Interviewer: The starting design is a 64-residue minibinder against N-alpha-acetyltransferase 20.

Target: MTTYREFSVFDLLKFANVNFDPFTETYSPSYYMQYMTMWPEYMKIAESPVLTVFDSKTASVLGGRIMGYMIAKSEGVGKAWHGHVTALSVAPEYRRMGLASRLMLDFEDTSERKKCVFTDLFVRASNKLGNSVYTKLGYIIYRRVLSYYSGGDDGEDAFDMRKALTADKNRESVIPLTKPVTVDELEFA

Starting design: DFLDEVAEFLKENDDSDDPAILILKQFYEMFEKFNDDDGDGPKLTPRQKRRNEKFIKELWEELQ

A model of the two together, with the target as the first chain:
Amino acid sequence: MTTYREFSVFDLLKFANVNFDPFTETYSPSYYMQYMTMWPEYMKIAESPVLTVFDSKTASVLGGRIMGYMIAKSEGVGKAWHGHVTALSVAPEYRRMGLASRLMLDFEDTSERKKCVFTDLFVRASNKLGNSVYTKLGYIIYRRVLSYYSGGDDGEDAFDMRKALTADKNRESVIPLTKPVTVDELEFA
Amino acid sequence: DFLDEVAEFLKENDDSDDPAILILKQFYEMFEKFNDDDGDGPKLTPRQKRRNEKFIKELWEELQ
């Protein structure tokens, strides 16, 4: 059975020992450390049971493999107070198990407890699978962000997708903008 | 003081590519940056500072 738990500092060592290089260009250890220090309540791991059969005691001590993780924060003031998904990753061999949806629901529950007005995330405009997943979770496209990925004139646009939470009674946070924005016009870094 | 021991260890292992030492170094550098009164980094609450120190201590004890 999949276990969903908070990050521990030892999880960073597991990344370093197994797949550290894939995360170096996108997510340095200092990046994870900042989130663990400032927003530990958002930092979640989906972990598998591991059965390595030399004997039953050994299997119970080995722990699980990291199947996916969530990195998120809350930021803003007043009506702009929101939860933001910084990264959601599911390892390829564990995709299509509903892990992304479960991690998103936990993130939304945490954001509700923190009285966030809405939640948001960025996704590549061309990522049809990702767009479909978030739409099914109740997210709408709030605005288009020009050249958000890769930078420059040849970069790819992002959709800024939002979901209103219960604190947004009038759903004011999810009224779509009609004009695209540039990265420089984003309110949060 | 364990932070003094960590600092000396990192100095002696400055060019290591051991992932555990690299992670410890990044935690220690973040701790120093946030405790700098000149204010280059984001301000941590006292609770966040203690949490950051706890992470350094846990990694250090594992490396002993």
């Amino acid at each position: 059975m999949t276990t969903y738990r908070e990050f521990s500092v030892f999880d960073l060592l597991k990344f370093a020992n197994v797949n550290f290089d894939p995360f170096t260009e996108t997510y340095s250890p200092s990046y994870y450390m900042q989130y663990m220090t400032m927003w530990p309540e958002y930092m979640k791991i989906a972990e598998s049971p591991v059965l390595t059969v030399f004997d039953s005691k050994t299997a119970s001590v080995l722990g699980g493999r990291i199947m996916g993780y969530m990195i998120a924060k809350s930021e803003g003031v007043g009506k702009a107070w929101h939860g933001h998904v910084t990264a959601l990753s599911v390892a390829p061999e564990y995709r299509r198990m509903g892990l992304a949806s479960r991690l998103m629901l936990d993130f939304e529950d945490t954001s509700e407890r923190k009285k966030c007005v809405f939640t948001d995330l960025f996704v590549r405009a061309s990522n049809k699978l990702g767009n479909s997943v978030y739409t099914k979770l109740g997210y709408i496209i709030y605005r288009r962000v020009l050249s958000y990925y890769s930078g420059g004139d040849d970069g790819e646009d992002a959709f800024d997708m939002r979901k209103a939470l219960t604190a947004d009674k009038n759903r004011e946070s999810v009224i779509p903008l009609t004009k695209p924005v540039t990265v420089d016009e984003l309110e949060f870094a | 003081d364990f932070l003094d021991e960590v600092a000396e260890f990192l100095k002696e292992n400055d060019d290591s590519d051991d992932p555990a030492i690299l992670i410890l170094k990044q935690f220690y550098e973040m701790f120093e940056k946030f405790n700098d009164d000149d204010g280059d980094g984001p301000k941590l609450t006292p609770r966040q500072k203690r949490r950051n120190e706890k992470f350094i201590k846990e990694l250090w004890e594992e490396l002993q």

How does it sit?

Designer: Its second and third helices lie against a largely hydrophobic, helical patch. From helix 2, Ile23, Gln26, Phe27 and Met30 cover the area around target Leu12, Pro29 and Met33. From helix 3, Arg51 and Asn52 hydrogen-bond to target Thr37, while Phe55, Leu59 and Glu62 cover target Val9, Phe10 and Met36. The structures and binding effects discussed here are all predictions, not experimental results.

Interviewer: What happens with M30H/L44S/Q48Y in the binder?

Designer: It ranks worse than the start. Met30 originally rests against target Met33 and Gln34, and Leu44, in a loop, against target Thr37, which Gln48 only grazes. Histidine and serine may be too polar to replace that packing, but the variant has no reliable pose to confirm it.

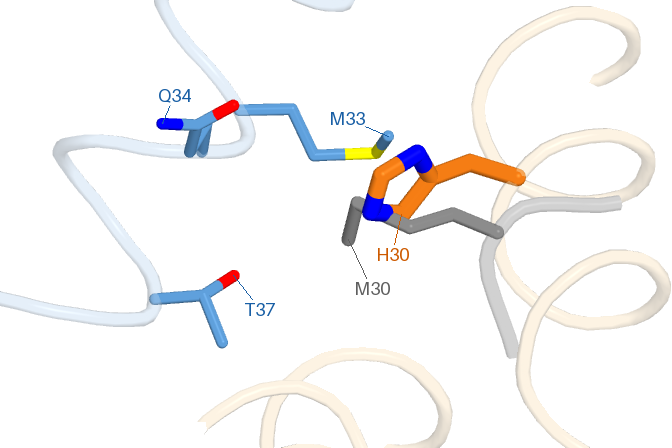
M30H near target Met33, Gln34 and Thr37, with the old side chain gray, the new one orange and target residues blue. Each close-up shows one of several predicted models, with close polar atoms joined by dashes; the text follows the consensus of the predictions, so the two can differ.

Interviewer: And A20G/L44R/R51P/L59M?

Designer: That step also ranks worse, and its placement is uncertain. Proline cannot reproduce the side-chain hydrogen bonding of Arg51, which bonds to the backbone of target Thr37. Both proline and glycine also tend to destabilize helices, so the binder's fold may suffer.

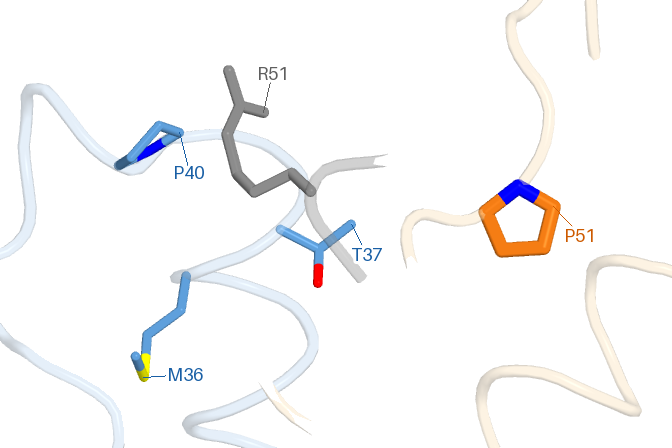
R51P, overlaid on the earlier pose, near target Met36, Thr37 and Pro40.

Interviewer: What about P19T/I23T?

Designer: It is predicted to be strongly deleterious. Pro19 has no lasting contact, but Ile23 nestles among target Leu12, Leu13 and Pro29. No dependable pose emerges, though a hydroxyl group in that nonpolar cluster seems the likelier problem.

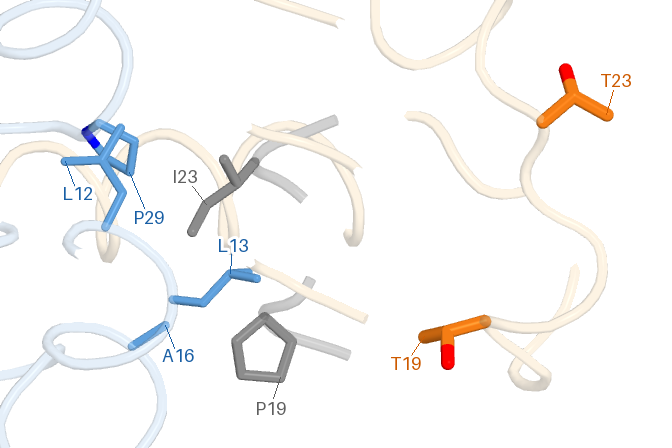
P19T/I23T, overlaid on the earlier pose, near target Leu12, Leu13 and Pro29.

Interviewer: How does L44E/R51K/L59M fare?

Designer: It ranks worse. A charged side chain replaces the leucine against target Thr37, lysine replaces the arginine bonded to that residue's backbone, and flexible methionine replaces the leucine on target Val9. Any could contribute, and the new contacts cannot be placed reliably.

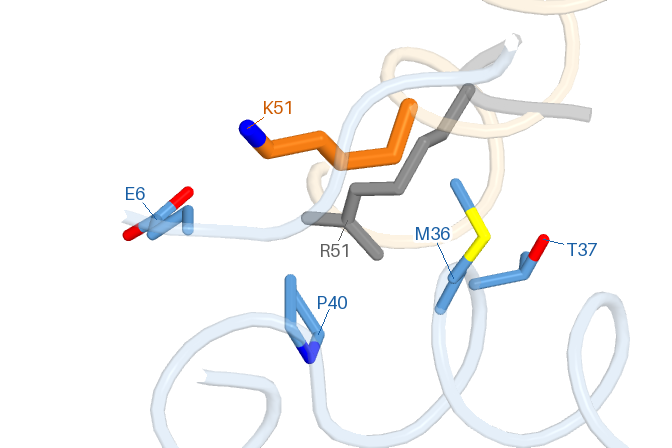
R51K beside target Met36, Thr37 and Pro40.

Interviewer: What does M30V/F55Y/E62V do?

Designer: It is predicted to be neutral. Tyr55 keeps the ring's contacts with target Val9 and Met36 and adds a hydrogen bond to the latter's backbone. Val30 trades target Gln34 for Ser30, and Val62 still meets target Phe10. The extra bond brings no net gain in this combination.

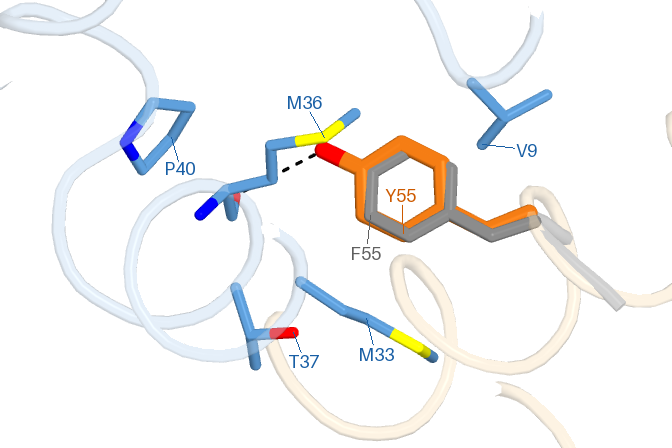
F55Y among target Val9, Met33 and Met36.

Interviewer: And M30F/L59W/E62M?

Designer: It ranks about the same, so the start remains the working design. Trp59 extends from target Val9 to Phe10 and Leu13, while Phe30 and Met62 keep their predecessors' partners. Elsewhere, Ile23 loses target Leu12 and Phe27 loses target Val9, so the added bulk may just redistribute the packing.

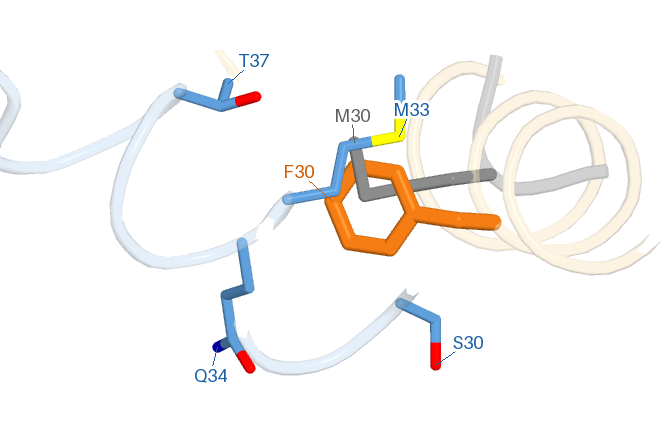
M30F beside target Met33 and Gln34.

Interviewer: What comes of F27L/N52M/F55M?

Designer: The modelled interface improves, and this becomes the working design. Leu27 keeps target Met33 but gives up Val9 and Leu12. Met52 packs against target Thr37 where asparagine made a hydrogen bond, and Met55 retains target Val9 and Met36. Binder Ile23 now reaches target Met33, and binder Glu58 reaches target Phe10. Replacing two rigid rings may let the helices settle better, though no single substitution can be credited.

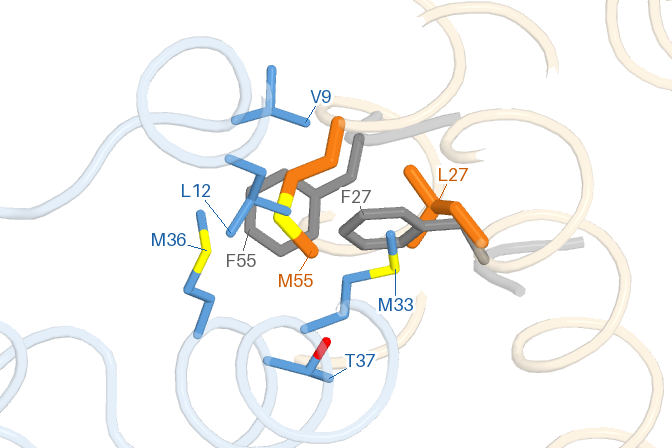
F27L/F55M near target Val9, Leu12, Met33 and Met36.

Interviewer: From there, what about L27V/M55I?

Designer: It ranks worse. Val27 still touches target Met33, and Ile55 adds that residue to its partners, but binder Ile23 loses it. Both new side chains branch close to the backbone, which may suit these helical positions less well.

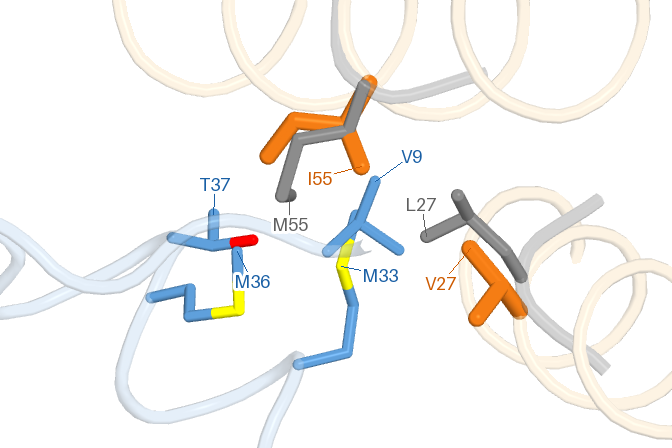
L27V/M55I near target Val9, Met33 and Met36.

Interviewer: And E8K/Q48E?

Designer: The step is predicted to be neutral and is not kept. Position 8, on helix 1, has no stable contact with either charge. Glu48 adds target Met38 to the existing Thr37 contact, while binder Pro42 loses Met38, possibly an even exchange.

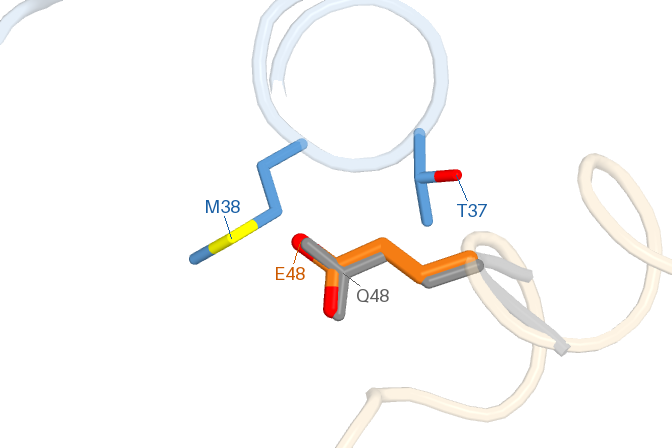
Q48E beside target Thr37 and Met38.

Interviewer: How does I23L/F34W compare?

Designer: It ranks better, and both substitutions carry forward. Leu23 meets the same target residues as isoleucine: Leu12, Leu13, Pro29 and Met33. Further along helix 2, Phe34 only brushes target Met38, whereas Trp34 lies against target Gln34 and Thr37, although binder Met30 loses Gln34. The larger ring's reach is a plausible reason, but leucine's shape could matter too.

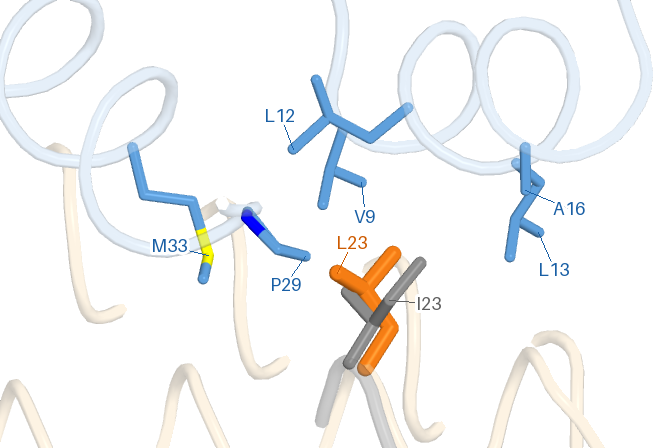
I23L among target Leu12, Leu13, Pro29 and Met33.

Interviewer: What happens with L23S/Q48V/L59M?

Designer: It ranks far worse, with no trustworthy pose. Small, polar serine is poorly suited to the hydrophobic cluster that Leu23 occupies, echoing the earlier threonine. That is the main suspect, though the step also replaces Gln48 against target Thr37 and Leu59 against target Val9 and Phe10.

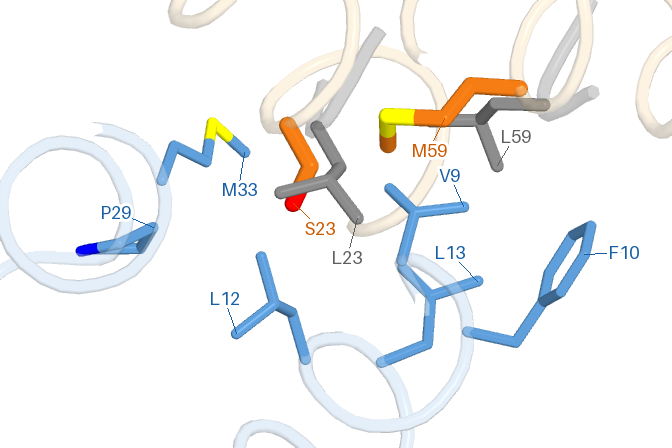
L23S/L59M near target Val9, Phe10, Leu12, Leu13 and Pro29.

Interviewer: And Q26I/Q48M/R51N?

Designer: This is predicted to be beneficial, and all three join the working design. Gln26 touches only target Pro29 by this stage, while Ile26 also covers Ser30 and Met33. Met48 extends from target Thr37 to Met38, and the shorter Asn51 preserves the hydrogen bond to the Thr37 backbone.

The binder's unchanged Arg47 now hydrogen-bonds to the backbone of target Met38, leans on Pro40 and forms a salt bridge with Glu41. Shortening residue 51, which no longer touches that proline, may make room for it.

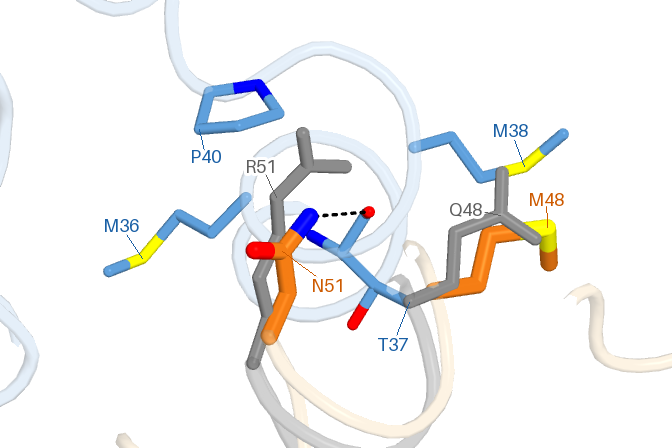
Q48M/R51N near target Thr37, Met38 and Pro40.

Interviewer: What does R47E/M52R/W60F/E62A do?

Designer: The modelled interface deteriorates. Glu47 loses all of the arginine's contacts, and its negative charge may be repelled by target Glu41. Arg52 scarcely reaches target Thr37, where methionine packed. Position 60 stays off the interface and Ala62 still meets target Phe10, so the first two substitutions look the likelier causes.

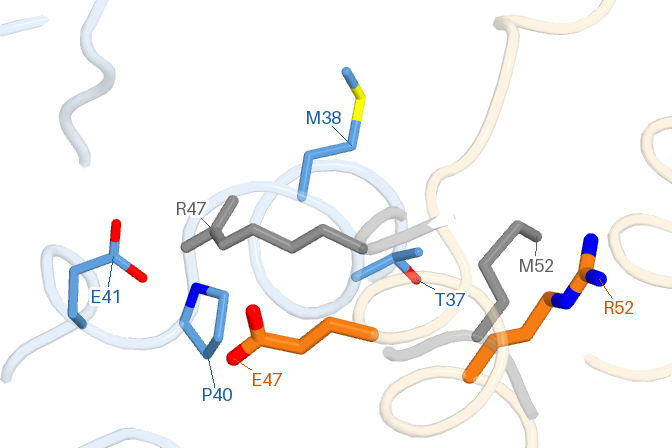
R47E/M52R near target Thr37, Met38, Pro40 and Glu41.

Interviewer: What about L27E/W34S/M52D?

Designer: It is predicted to be strongly deleterious, and the binder's position becomes uncertain. Carboxylates replace the nonpolar side chains against target Met33 and Thr37, where burying a charge would probably be costly. Serine also removes the ring that now spans target Gln34, Thr37 and Met38.

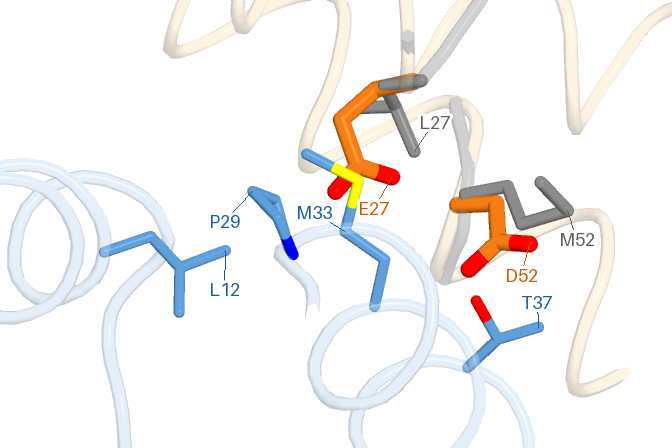
L27E/M52D, overlaid on the earlier pose, near target Met33 and Thr37.

Interviewer: And L23V/W34S?

Designer: The modelled interface deteriorates sharply. Val23 keeps target Met33 but loses Leu12, Leu13 and Pro29, and Ser34 makes no lasting contact. Binder Ile26 and Arg47 also come away from target Pro29 and Pro40, respectively. Valine is hydrophobic yet apparently too short here, though its effect cannot be separated from losing the tryptophan.

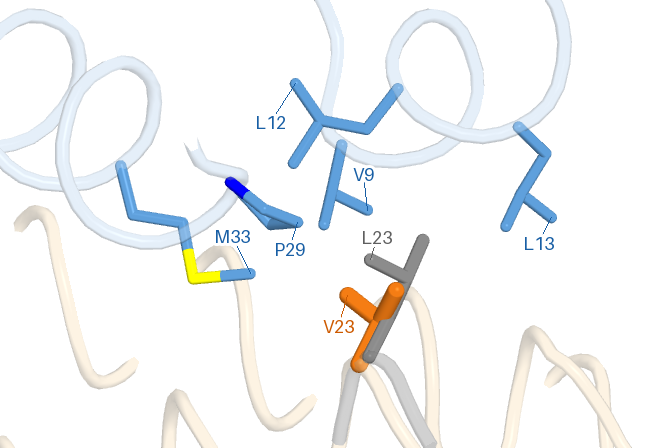
L23V among target Leu12, Leu13, Pro29 and Met33.

Interviewer: How does A20I/L22I/D37P/E62A fare?

Designer: It ranks better and becomes the working design. Ile20 only grazes target Leu13, as alanine did, and Ala62 keeps glutamate's contact with target Phe10. Position 22 in helix 2 and position 37 in the loop have no stable target contact before or after, and binder Met30 loses target Ser30. The contacts do not explain this gain.

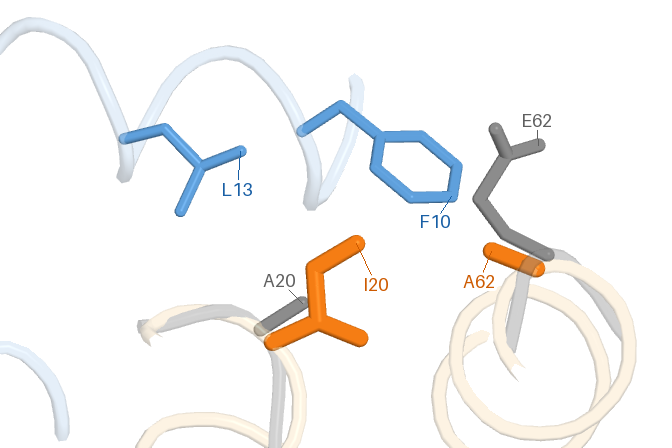
A20I/E62A near target Phe10 and Leu13.

Interviewer: What comes of L27F/R47L/M52L/L59M?

Designer: It ranks far worse. Leu47 forfeits the arginine's hydrogen bond, packing and salt bridge. Phe27 regains target Val9 and Leu12, Leu52 shifts from target Thr37 to Met33, and Met59 keeps leucine's partners. Meanwhile, binder Leu23 and Ile26 both lose target Met33. Crowding around that methionine may compound the loss of the polar contacts.

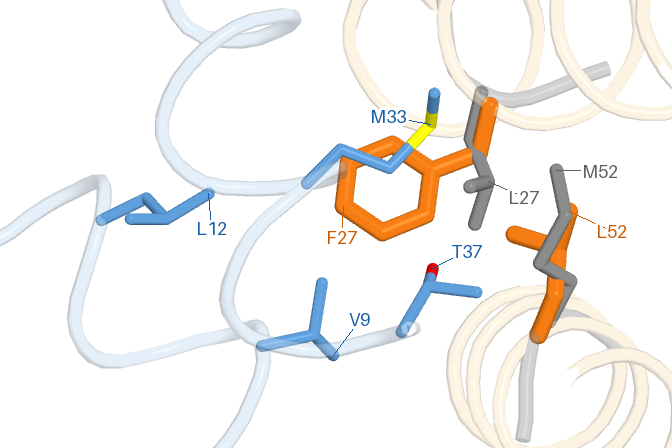
L27F/M52L near target Val9, Leu12, Met33 and Thr37.

Interviewer: Which design is best overall?

Designer: The one that accumulates F27L/N52M/F55M, I23L/F34W, Q26I/Q48M/R51N and A20I/L22I/D37P/E62A. It ranks far better than the start, and its interface is predicted with confidence.

Final design: DFLDEVAEFLKENDDSDDPIIILLKILYEMFEKWNDPDGDGPKLTPRMKRNMEKMIKELWEALQ

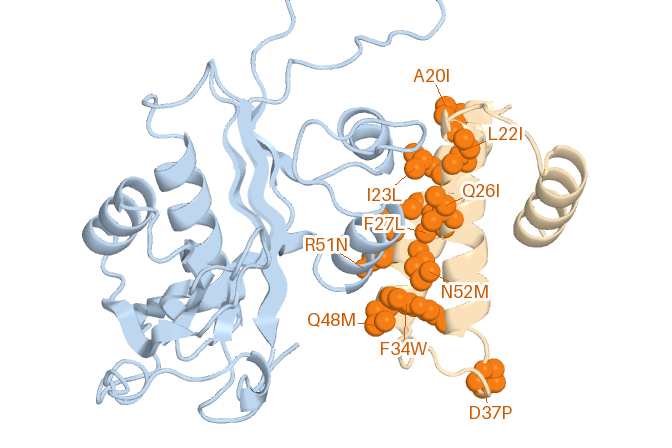
The final complex, with the target pale blue, the binder pale orange and side chains that differ from the start as orange spheres.

Interviewer: So what does this target want from a binder?

Designer: The predictions favor a well-fitted hydrophobic face with a few polar contacts, although substitutions come in groups, so each position's preference is an inference. On helix 2, they favor leucine at 23 against target Leu12, Leu13, Pro29 and Met33. Binder Ile26, Leu27 and Met30 gather around that same methionine, and a large tryptophan ring at 34 covers target Gln34, Thr37 and Met38.

On helix 3, they favor arginine at 47 for target Glu41 and the Met38 backbone, and asparagine at 51 for the backbone of target Thr37. Flexible methionines suit 48 and 52, against that threonine, and 55, against target Val9 and Met36. Binder Glu58, Leu59 and Ala62 meet target Phe10, a contact that position 62 keeps with several different side chains.

The predictions disfavor short or polar residues at 23, serine at 34, charges at 27 or 52, proline at 51 and the loss of binder Arg47. Extra bulk is no dependable gain either: phenylalanine at 27 reaches more of the target, yet the better-ranked designs carry leucine there.